# Binding the strand edge of a GAF domain

The surface this binder covers is an exposed β-strand edge, flanked by loops and a helix, on a GAF domain-containing protein from Thermoactinomycetaceae. The 72-residue minibinder lays its fourth strand along that edge.

Target sequence: MHKAELLDELRSRIGVASDRCTGNIEELYGFVCDSLYEEMPCYQSVSIYQLSKTHFIRQVHAGNETLPANIPFGEGLFSIAAVRGSMVHEYIRQQSQVFVPFYFGHHLIGQLVVVSKLQQMIDEEEVSLFCELASLFETKVNEFGAPHG

Starting binder: MSKEEELLAQAEEFLRSIREANKAGEKIEVLTQGFKPATDFFTGEPLLELTVIIKVRGERKEFIIIFREPLN

All structures here are predicted, and every verdict on binding is computed from their interfaces rather than measured.

Binder residues 64, 66 and 68 form backbone hydrogen bonds with target M87, H89 and Y91. Each variant is compared with the parent sequence, the best design up to that point.

## The paired strand and its flanks

Problem: What happens with I18F in the binder's helix, plus F63M and I64V in its fourth strand?

Solution: Predicted affinity increases. F18 reaches target E124, where I18 had no steady contact, and binder F14 gains target M121. M63 still meets target M87, while V64 gives up target S86 but preserves the backbone pairing. The added helix contacts may help, though no edit is isolated. All three carry forward.

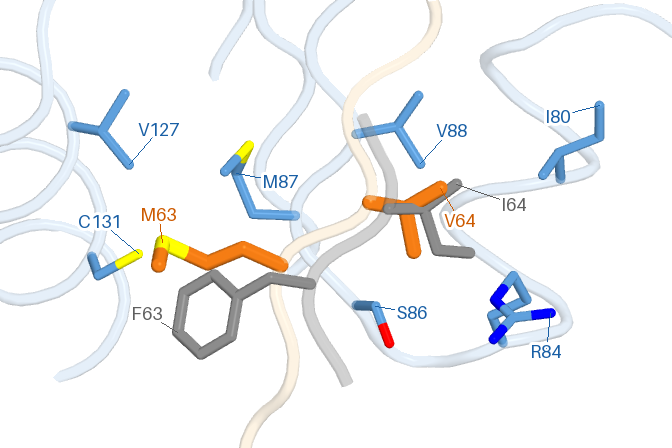
I64V and F63M near target R84, M87 and V88, with old side chains gray, new ones orange and target residues blue. In every panel, a dashed line is a polar contact in that particular model; the discussion ignores those that don't recur across predictions.

Problem: How does the binder fare with E45I in the third strand and I65T in the fourth?

Solution: It is predicted to bind better. I45 only grazes target R93, sacrificing a salt bridge, while T65 stays against target H89. A small polar side chain may suit that histidine, but the contacts do not clearly explain the gain. Both edits stay.

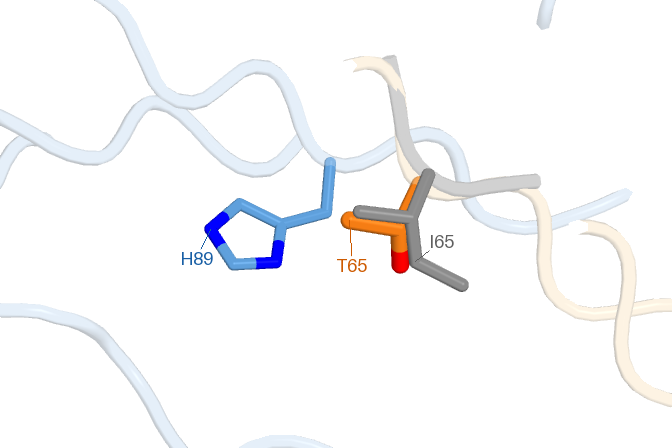
I65T beside target H89.

Problem: What if the loop edits E26R and F42I accompany the reversal I45E?

Solution: Together they are predicted to improve binding. R26 forms a salt bridge with target E124, and E45 restores the one with target R93. I42 keeps target L67 and P68, while binder F41 takes over target I71. Complementary charges plausibly contribute, and this variant becomes the parent sequence.

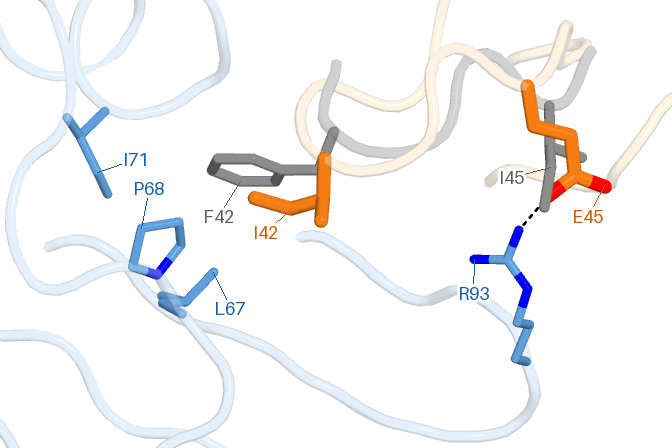
F42I and I45E with target L67, P68, I71 and R93.

Problem: What comes of shortening two fourth-strand side chains with M63V and R68T?

Solution: Predicted affinity decreases sharply, and both edits are dropped. V63 retains target V127 but loses M87 and H89. T68 keeps its backbone bond to target Y91 but loses the salt bridge to E90. Side-chain reach appears to matter at one or both positions.

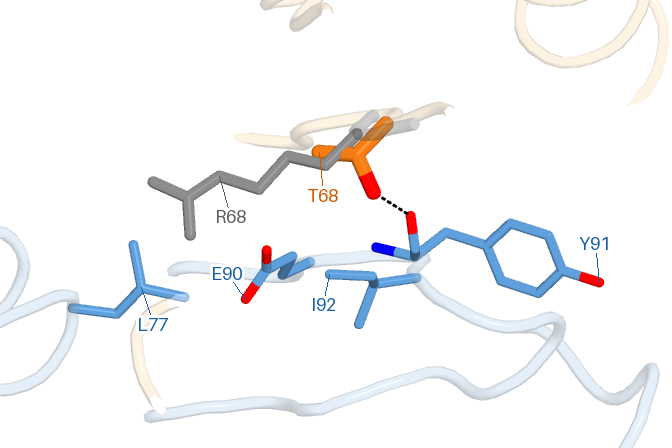
R68T near target E90, Y91 and I92.

Problem: How do the strand edits E45L, M63F and F67H fare?

Solution: This variant is predicted to bind far worse and is discarded. It cannot be placed reliably, so its contacts are unknown. Earlier designs tolerate F63 and a hydrophobic residue at 45, which casts suspicion on F67H: polar histidine may poorly replace the phenyl ring against target Y91.

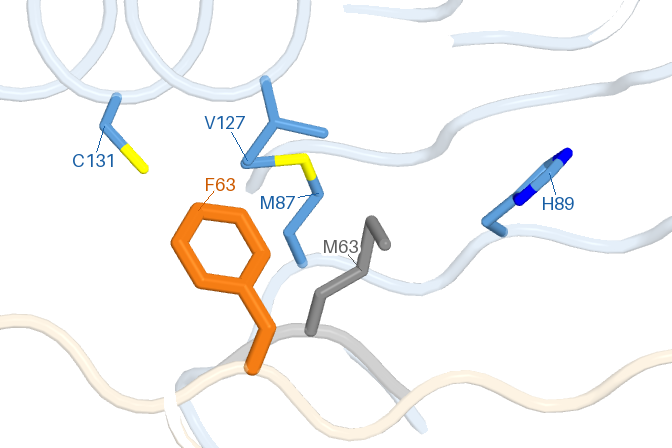
M63F overlaid on the parent's pose, near target M87, H89 and V127.

Problem: What about D40E in the second strand, E45A in the third and E59T in a loop?

Solution: Predicted affinity is essentially unchanged, so the parent sequence stays. A45 loses target R93, and T59 loses faint contacts with target S128 and C131. E40 bridges to R93 just as D40 does, suggesting that one acidic partner suffices.

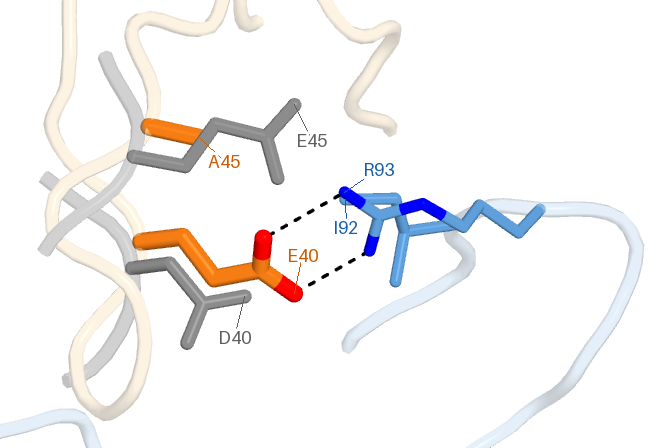
D40E and E45A beside target I92 and R93.

Problem: What do two large aromatics, E45W and T65Y, do on the strands?

Solution: They are predicted to impair binding severely and are not kept. W45 loses target R93. Y65 extends beyond target H89 to M87, Y91 and E124, but binder Q10 loses target Y91, and binder F14 loses target H89 and M121. The tyrosine may wedge the binder's helix away.

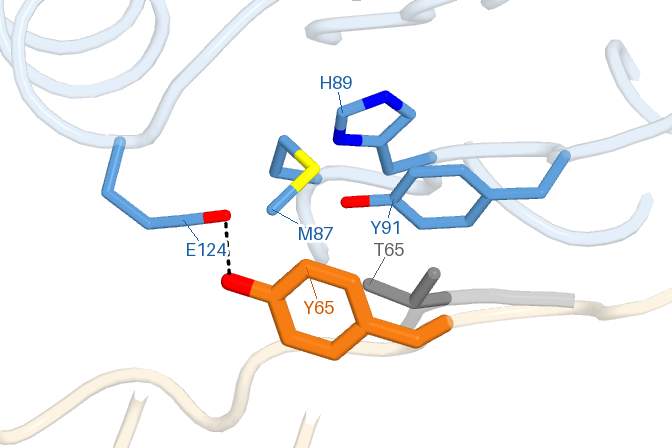
T65Y among target M87, H89, Y91 and E124.

Problem: How does the design respond to Q33F in a loop and R68K in the fourth strand?

Solution: It is predicted to bind about as well, and neither edit is adopted. Position 33 remains out of contact, while K68 reproduces arginine's contacts, including the salt bridge to target E90. Elsewhere, contacts come and go. Either long, positive side chain seems adequate.

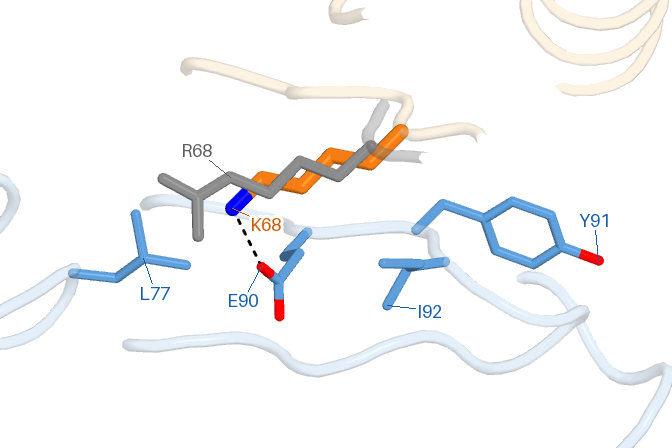
R68K near target E90, Y91 and I92.

Problem: Suppose F18K in the helix and R26Q in a loop are combined with T65Y: what follows?

Solution: Predicted affinity decreases greatly, leaving the parent sequence in place. K18 trades phenylalanine's packing against target D123 and E124 for a salt bridge to E124, while Q26 loses that bridge. Y65 meets target M87 and H89, and the same Q10 and F14 contacts vanish from the binder's helix, strengthening the case for crowding.

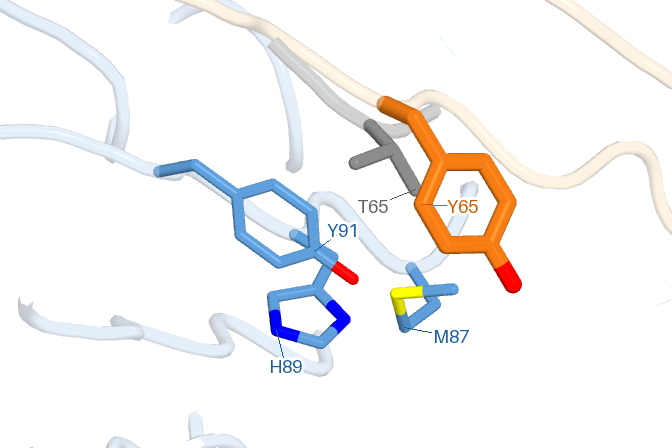
T65Y beside target M87, H89 and Y91.

Problem: What is the effect of E45P, M63Y and V64S, all in strands?

Solution: The variant is predicted to bind much worse and is set aside. No dependable arrangement emerges. Proline may disturb the third strand, tyrosine may fit poorly among target M87, H89 and V127, and serine favors strands less than valine does.

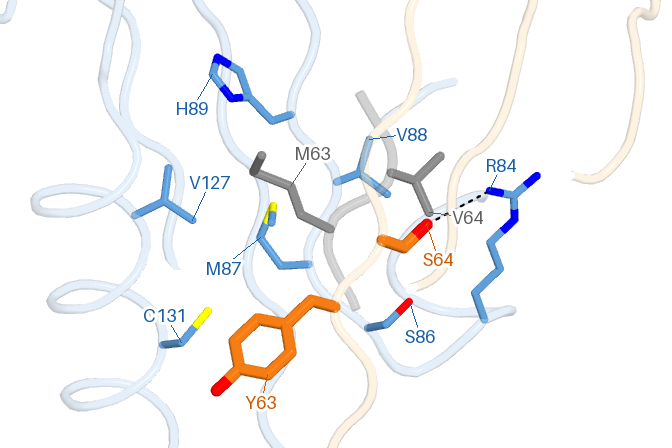
V64S and M63Y near target R84, M87, H89 and V127.

Problem: How do the hydrophobic strand edits L47F and F67M turn out?

Solution: They are predicted to impair binding heavily, and neither stays. In the parent sequence, L47 rests against target I92 and F67 against target Y91; the variant's placement is uncertain. Hydrophobicity alone seems insufficient at one or both sites.

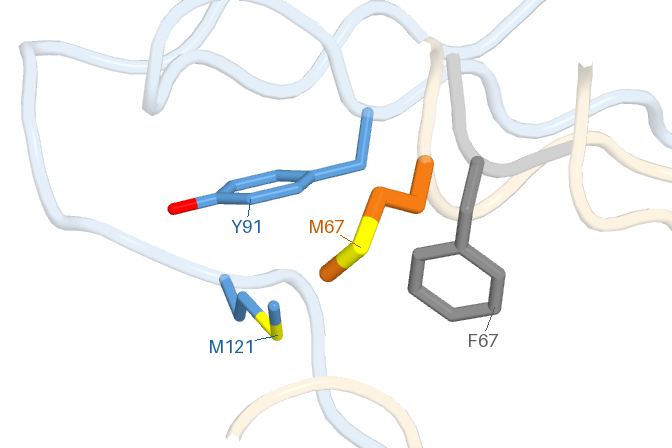
F67M overlaid on the parent's pose, with target Y91 and M121.

Problem: What follows from F18L, R26E and M63R, spanning helix, loop and strand?

Solution: A large decrease in predicted affinity rules them out. Without a trustworthy complex, reasons are tentative: E26 could repel its former partner, target E124, and R63 would bring charge to the nonpolar patch around target M87 and V127.

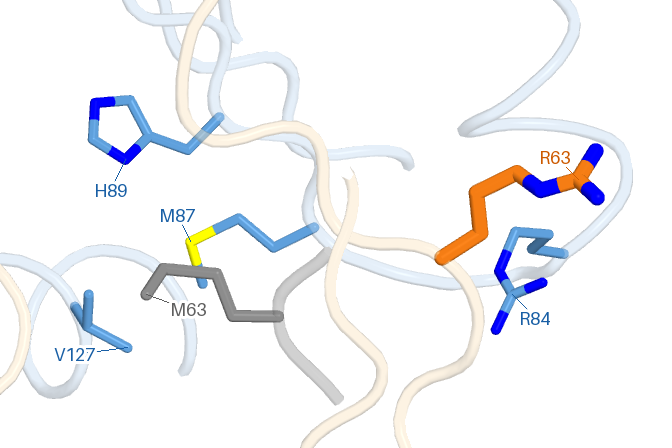
M63R overlaid on the parent's pose, near target R84, M87, H89 and V127.

Problem: Where do the strand edits E45R, I53V and R68H lead?

Solution: The variant is predicted to bind far worse and is dropped. H68 replaces the salt bridge to target E90 with a hydrogen bond, R45 loses target R93, and V53 still skims target R84. Binder E62 also loses its backbone bond to target M87. Since the bridge at 45 is dispensable elsewhere, lost charge at 68 or repulsion between R45 and target R93 seems likelier.

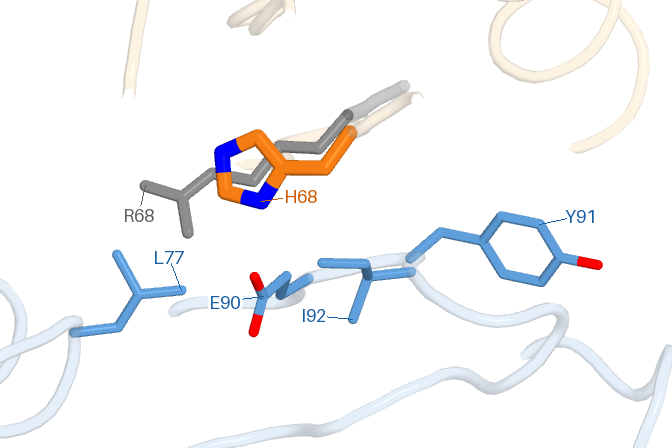
R68H beside target E90, Y91 and I92.

## The loop entering the fourth strand, and nearby contacts

Problem: What happens with F18N in the helix, E62T in this loop and I66T in the strand?

Solution: Predicted affinity decreases steeply, so none is kept. T62 loses both the salt bridge to target R84 and the backbone bond to M87, and binder V64 also leaves R84. T66 preserves its backbone pairing, and N18 still contacts target D123 and E124. This end of the strand may have lost an anchor, though the other edits also remove hydrophobic surface.

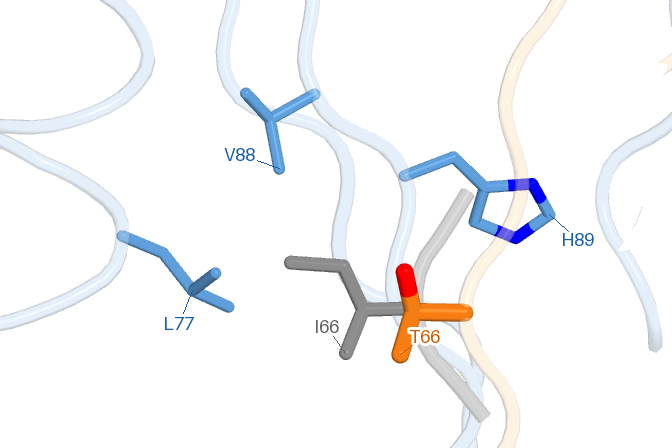
I66T near target L77, V88 and H89.

Problem: How do the adjacent loop edits R60H and K61M fare?

Solution: They are predicted to improve binding. H60 exchanges a hydrogen bond to target S135 for packing against C131. M61 exchanges one to the backbone of target P101 for packing against S86, M87 and P101. This largely nonpolar patch may favor close packing over hydrogen bonds from charged side chains. Both edits join the parent sequence.

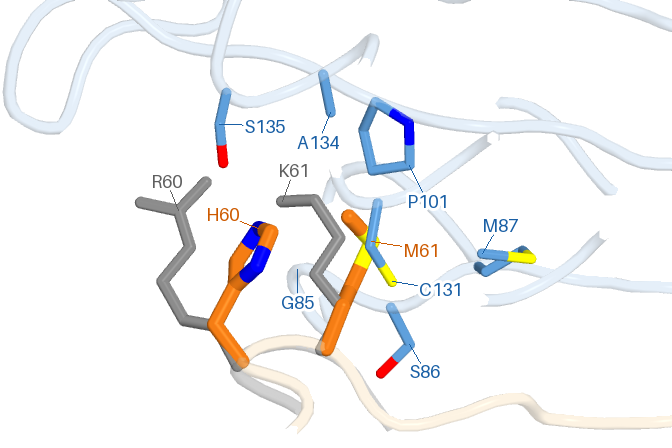
K61M and R60H with target S86, M87, P101, C131 and S135.

Problem: What about trimming a loop and a strand side chain with I42V and F67L?

Solution: The variant is predicted to bind much worse and is not retained. Its position on the target is unresolved. I42 only brushes target L67 in the parent sequence, so losing the aromatic ring against target Y91 is the likelier cause.

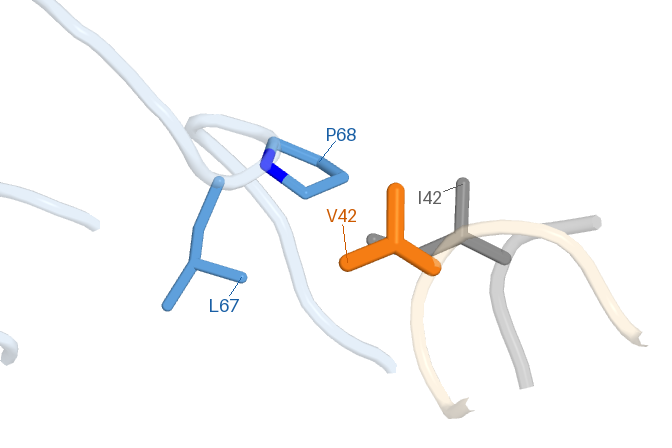
I42V overlaid on the parent's pose, beside target L67 and P68.

Problem: What results from F14L in the helix, with R26N and E59S in loops?

Solution: Predicted affinity decreases, and the parent sequence stands. L14 keeps target M121 but loses H89 and I122. N26 loses a marginal contact with target E124; S59 removes a like charge near E124 but also loses target C131. Reduced packing plausibly outweighs that electrostatic relief.

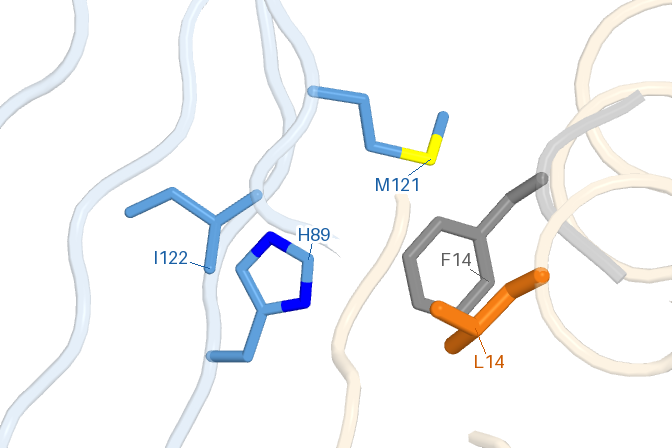
F14L near target H89, M121 and I122.

Problem: How do two charge reversals, E45K and E62R, fare alongside F67I?

Solution: They are predicted to impair binding greatly and are discarded. No reliable complex is obtained. Positive charges replace the salt-bridge partners of target R93 and R84, and the ring facing target Y91 is gone; any of these could contribute.

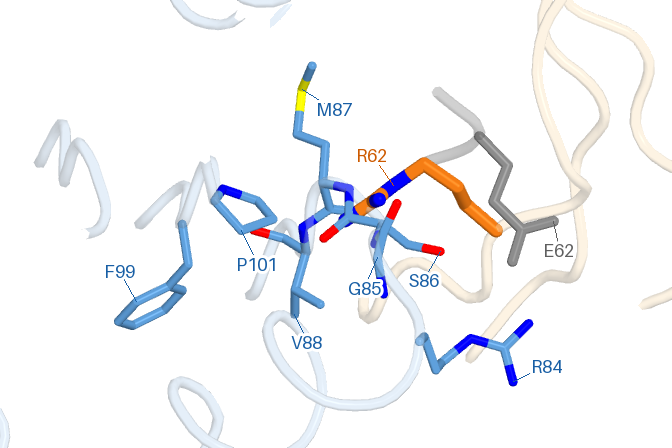
E62R overlaid on the parent's pose, near target R84, S86 and M87.

## The whole interface

The best design carries I18F, E26R, F42I, R60H, K61M, F63M, I64V and I65T. It is predicted to bind far better than the start, with a confidently modelled interface.

Final binder: MSKEEELLAQAEEFLRSFREANKAGRKIEVLTQGFKPATDFITGEPLLELTVIIKVRGEHMEMVTIFREPLN

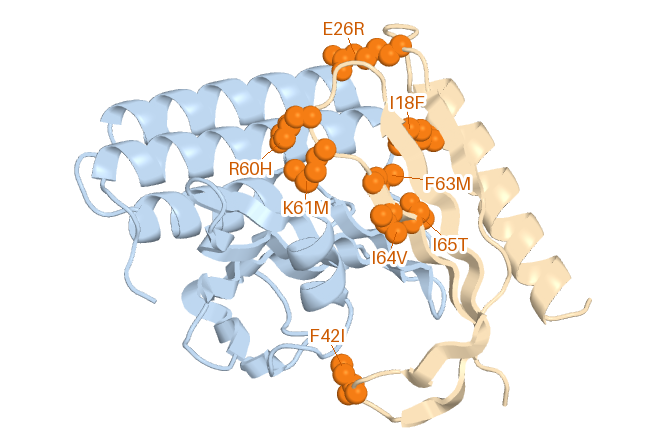
The final complex, with the target pale blue, the binder pale orange and side chains that differ from the start as orange spheres.

The predictions favor a binder whose residues 62, 64, 66 and 68 pair with the target's edge strand, with an acid at 62 for target R84 and a long, positive side chain at 68 for target E90. Between them, they favor methionine at 63, a compact residue at 65 and phenylalanine at 67. Around the strand, they favor aromatic rings at 14 and 18, histidine and methionine at 60 and 61, and an acid at 40 or 45 for target R93.

They argue against tyrosine at 65, short or charged residues at 63, shortening 68 to threonine or histidine, and replacing E62 or F67. Because the edits come in groups, each preference remains an inference.